A phenylalanine ends the target chain, offering a binder both an aromatic ring to lean on and backbone atoms for hydrogen bonding. It belongs to an OmpA-like transmembrane domain-containing outer membrane protein from Photobacterium, paired here with a two-helix minibinder of 65 residues. All structures and effects on binding below are computed, and none has been measured.

Target sequence: MKKHTLLVGLLFCTNATASLIQGHEIYTMFGAGFNNDNTQFQFTPGFQISNRWYLESTMLFDYDIDMYSYSSNSKLNQSTDSFSVALTPLYMYPVSEYFTSYAKLGGYFAKYKSTRNDESNNSVQLLEKYSEDGITFGVGLQYTTTGPTMGETMLSARLGADWYNKGYTPKHLDKRPVIGIQMGLVF

Starting binder: DIFHHIASMVFSTLSIFALYLRRRREAEGEGGEERRRKEAEIRAEIRKLAFETQISLIIQAIDDF

Each mutant is built from the parent sequence, meaning the best binder so far, and every mutation is in the binder.

Gln54Arg replaces a helix 2 residue that hydrogen-bonds to target Thr28 and the Tyr27 backbone and rests against Pro45. In this mutant, predicted recognition of the target is far poorer than in the parent sequence. No reliable pose emerges, perhaps because a long, charged side chain suits this largely nonpolar patch badly.

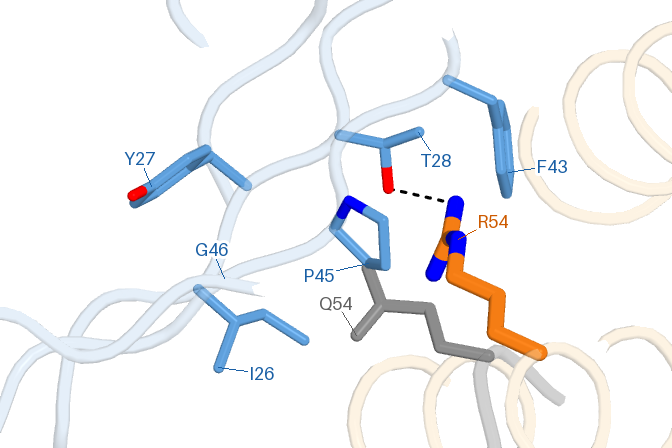
Gln54Arg, with the old side chain gray, the new one orange, and target residues including Tyr27, Thr28 and Pro45 blue. Only one of the repeated predictions is pictured each time, with dashes for its possible hydrogen bonds; the text follows the consensus of the predictions, so the two can differ.

Thr13Ser removes a methyl group from a helix 1 residue lying against target Thr28 and Phe30. With Thr13Ser, modelled binding improves, and the mutation is kept. Serine only grazes these neighbors, so the contacts do not explain the gain.

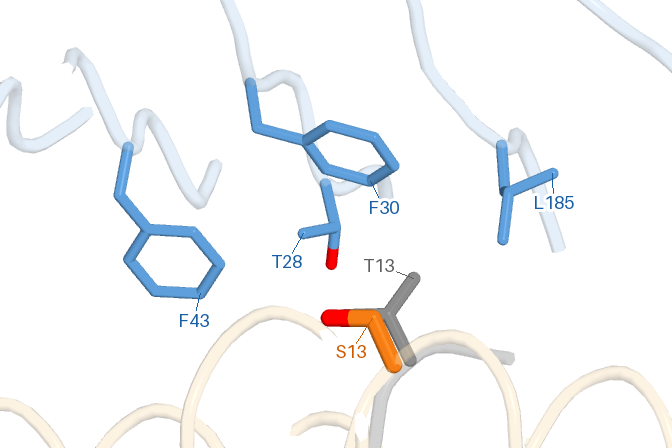
Thr13Ser beside target Thr28, Phe30, Phe43 and Leu185.

His5Tyr, Met9Ala and Phe17Gln come together on helix 1. His5 touches target Phe61, Met9 touches target Phe43, Met59 and Phe61, and Phe17 meets target Leu185 and Phe187. Predicted binding surpasses that of the parent sequence, and all three carry forward. Tyr5 adds target Phe43, the only partner Ala9 retains, while Gln17 hydrogen-bonds to target Thr153 and the Met150 backbone. An amide plausibly suits that loop's polar groups, though no single mutation can take the credit.

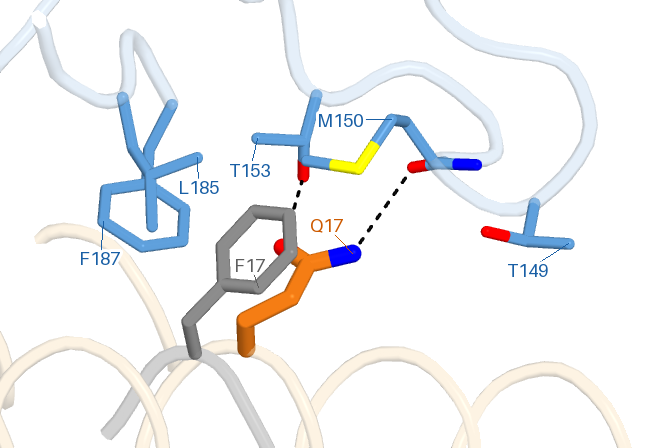
Phe17Gln with target Met150, Thr153, Leu185 and Phe187.

Arg47Val shortens a helix 2 side chain that lies along target Ile21 and Ile26 and hydrogen-bonds to the backbones of target His24 and Phe187. In silico, it should lower affinity sharply. Valine keeps the isoleucine contacts but cannot form those bonds, which may be why the binder shifts.

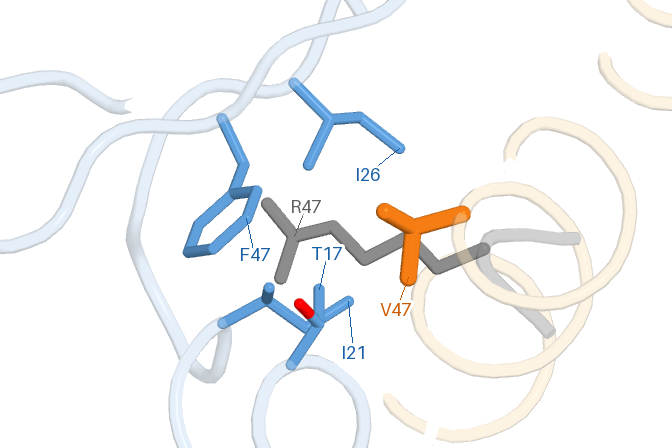
Arg47Val near target Ile21, Ile26 and Phe47, with the old binder overlaid on the new pose.

Leu21Asn alters a helix 1 residue that just brushes target Thr149, Met150 and Gly151. Computed recognition is about equal to that of the parent sequence, which stays unchanged. Asparagine also skims the loop, so there is probably little to gain or lose in this pose.

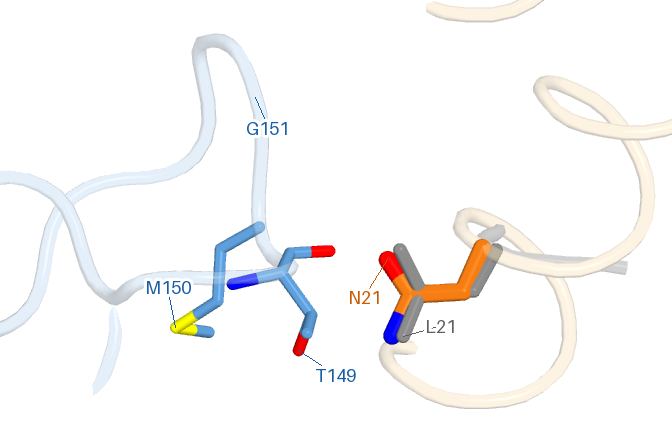
Leu21Asn beside target Thr149, Met150 and Gly151.

Tyr5His and Ser13Thr restore two starting residues, alongside Gln17Leu. Tyr5 contacts target Phe43 and Phe61, Ser13 contacts target Phe30, and Gln17 bonds to target Met150 and Thr153. Modelled binding trails far behind that of the parent sequence. His5 loses target Phe43, Thr13 adds target Thr28, and Leu17 trades the loop hydrogen bonds for contact with target Leu185. Those bonds are a likely part of the cost, but the reversions may contribute too.

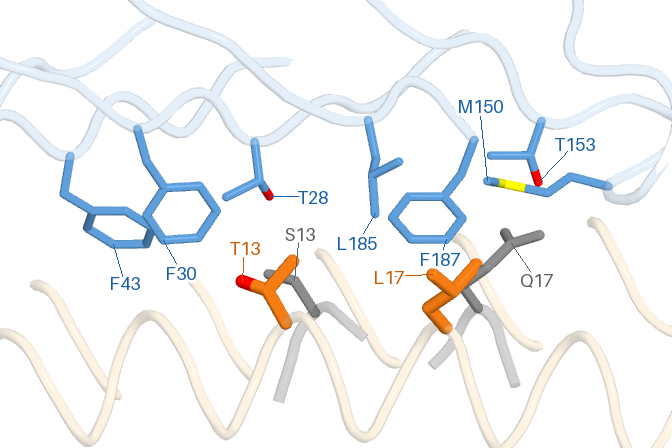
Gln17Leu and Ser13Thr with target Thr28, Phe30, Met150, Thr153 and Leu185.

Phe51Glu replaces a helix 2 ring nestled among target Thr17, Ile21, Ile26 and Phe47. With this mutation, predicted binding weakens greatly. The binder cannot be placed with confidence, probably because burying a carboxylate among hydrophobic side chains costs it its water without supplying a partner.

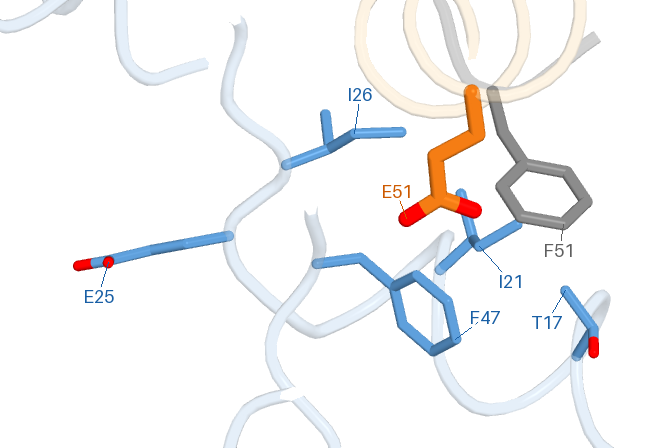
Phe51Glu overlaid on the parent's pose, near target Thr17, Ile21, Ile26 and Phe47.

Leu21Asn returns with Ala50Leu. Leu21 sits at the edge of the target's Met150 loop, and Ala50, on helix 2, touches target Ile26 and Phe187. In silico, the pair should raise affinity, and both join the parent sequence. The binder repositions: Leu50 meets target Thr28, Ser13 hydrogen-bonds to that same threonine, and Asn21 bonds to the target's Glu152 backbone. Since Leu21Asn alone is neutral, the bulkier Leu50 may encourage a pose in which asparagine becomes useful.

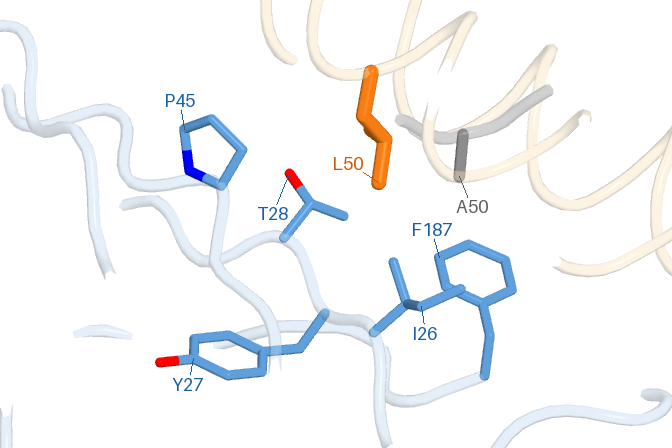
Ala50Leu among target Ile26, Thr28, Pro45 and Phe187.

Gln60Glu puts a negative charge at a helix 2 position with no lasting target contact. Predicted recognition improves over the parent sequence, so Glu60 stays. It finds no steady partner either, leaving the gain unexplained by contacts.

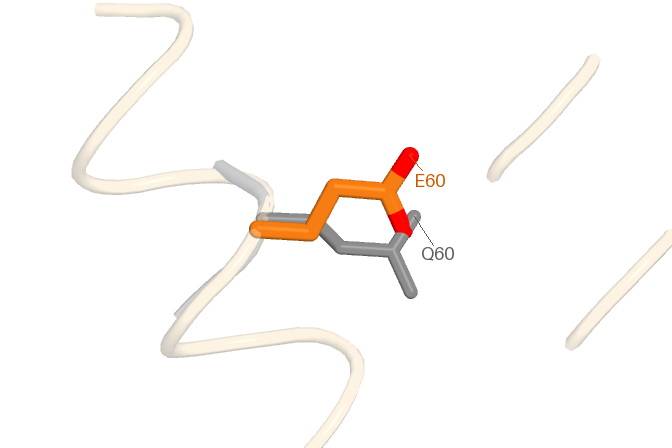
Gln60Glu, with no target residue near enough to draw.

Leu14Phe, Arg43Tyr and Ile62Leu span both helices. Leu14 has no regular partner, Arg43 touches target Ile26 and hydrogen-bonds to the Phe187 backbone, and Ile62 touches target Lys3 while its backbone bonds to target Lys111. With these mutations, modelled binding weakens greatly. In a shifted pose, Phe14 reaches target Phe30, Leu62 meets target Val85, and Tyr43 lies against target Glu152 and Phe187 without the hydrogen bond. Any of the three could be responsible.

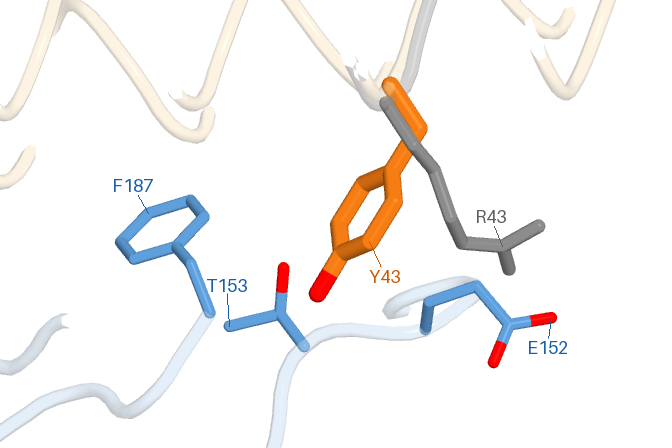
Arg43Tyr near target Glu152, Thr153 and Phe187, with the old binder overlaid on the new pose.

Asp1Ser now accompanies Leu14Phe and Arg43Tyr. Of the old residues, only Arg43 consistently engages the target, at Ile26 and Phe187. Computed binding falls far short of the parent's. Ser1 stays free, while Phe14 and Tyr43 repeat their contacts as the binder moves, casting suspicion on the two shared mutations.

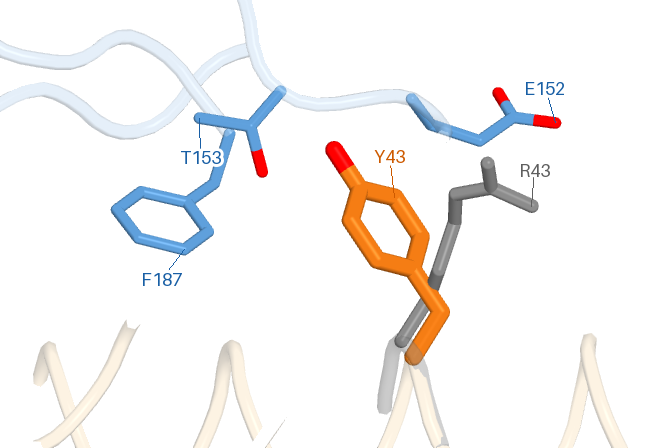
Arg43Tyr and target Glu152, Thr153 and Phe187, with the old binder superimposed on the new pose.

Arg43Tyr alone changes only the residue bridging target Ile26 and Phe187. In silico, it should lower affinity steeply, so it needs no help to cause a large loss. Tyrosine again settles against target Glu152 and Phe187 in a displaced pose, suggesting that the missing backbone bond and Ile26 contact matter.

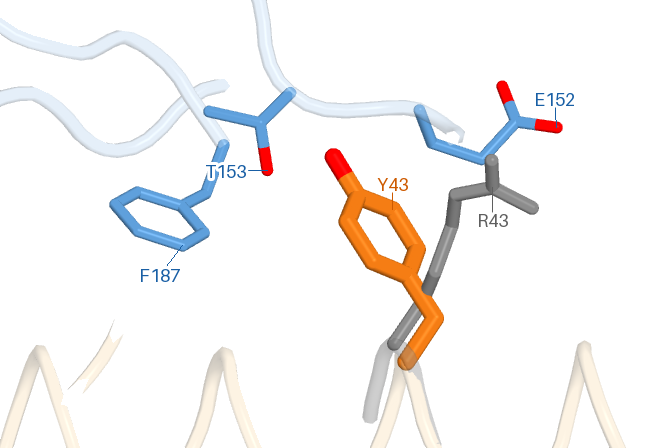
Target Glu152, Thr153 and Phe187 around Arg43Tyr, with the old binder placed on the new pose.

Tyr20Phe and Gln54Thr are next combined with Arg43Tyr. Tyr20 contacts target Glu152, Thr153 and Phe187, and Arg43 has the partners just described. Gln54 by now hydrogen-bonds to target Ser57 and touches target Phe43, Pro45 and Met59. Predicted recognition roughly equals that of the parent sequence, which is retained. Phe20 keeps the same neighbors and Thr54 keeps only target Pro45, but Tyr43 now touches target Ile26 and bonds to the Phe187 backbone. Recovering arginine's interactions may be why tyrosine is tolerated in this company.

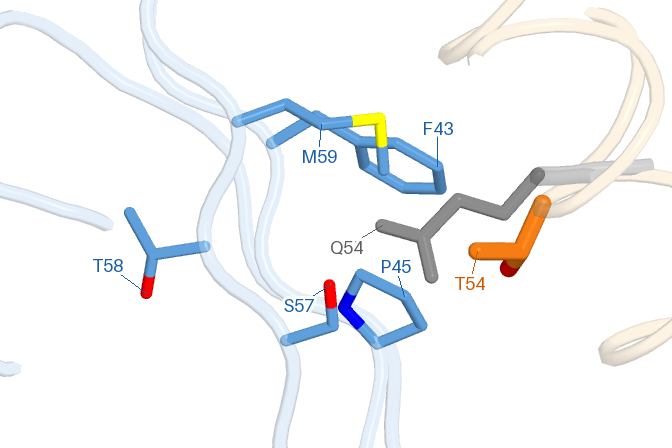
Gln54Thr with target Phe43, Pro45, Ser57 and Met59.

Tyr5Gln and Gln17Ala replace a ring on target Phe61 and the amide bonded to target Met150 and Thr153. With this pair, modelled binding weakens. Gln5 still reaches target Phe61, whereas Ala17 touches only target Phe187. The lost hydrogen bonds are again a plausible cause, although removing the ring may also count.

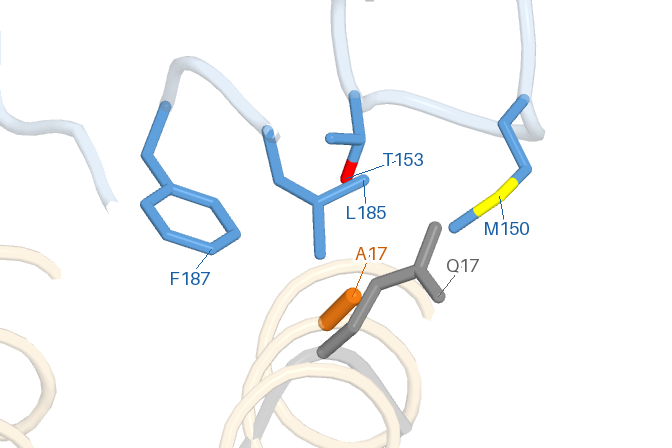
Gln17Ala with target Met150, Thr153, Leu185 and Phe187.

Asn21Gln lengthens the amide bonded to the target's Glu152 backbone, and Ile46His changes a helix 2 residue resting on target Phe187. Predicted binding lags far behind that of the parent sequence. Without a trustworthy pose, the cause could be altered hydrogen-bond geometry, a polar ring at a nonpolar contact, or both.

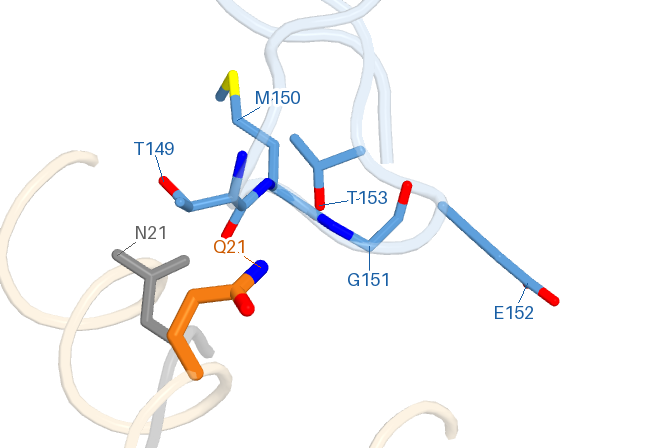
Asn21Gln beside target Thr149 through Thr153.

The best design carries His5Tyr, Met9Ala, Thr13Ser, Phe17Gln, Leu21Asn, Ala50Leu and Gln60Glu. Its interface is modelled with confidence, and it is predicted to bind far better than the starting binder.

Best sequence: DIFHYIASAVFSSLSIQALYNRRRREAEGEGGEERRRKEAEIRAEIRKLLFETQISLIIEAIDDF

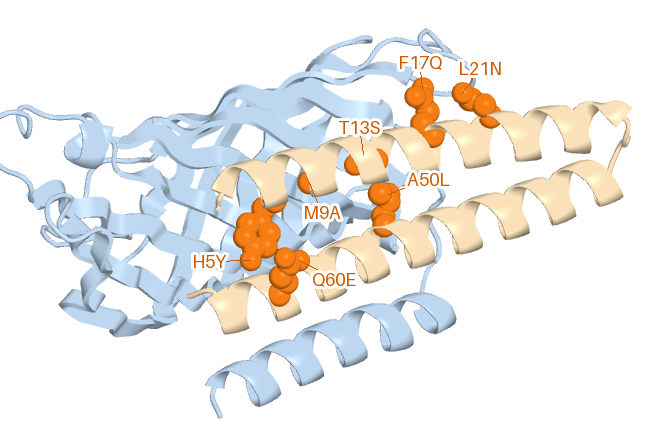
The whole complex, with the target pale blue, the binder pale orange and the mutated side chains as orange spheres.

The predictions favor a binder that covers the target's hydrophobic strands and hydrogen-bonds to the neighboring loops and chain end. For packing, they favor nonpolar side chains at binder positions 46, 50 and 51, with tyrosine at 5 and small residues at 9 and 13 facing the target's phenylalanines. For hydrogen bonds, they favor Gln17 and Asn21 at the target's Met150 to Thr153 loop, Arg43 at target Phe187 and Gln54 at target Ser57. Several of these preferences rest on combined mutations. The long Arg47 is worth keeping, although in the best design it only packs, and so is Glu60, despite having no steady partner. The predictions argue against glutamate at 51, arginine at 54, valine at 47, and tyrosine at 43 unless the bond to the target's terminal backbone survives.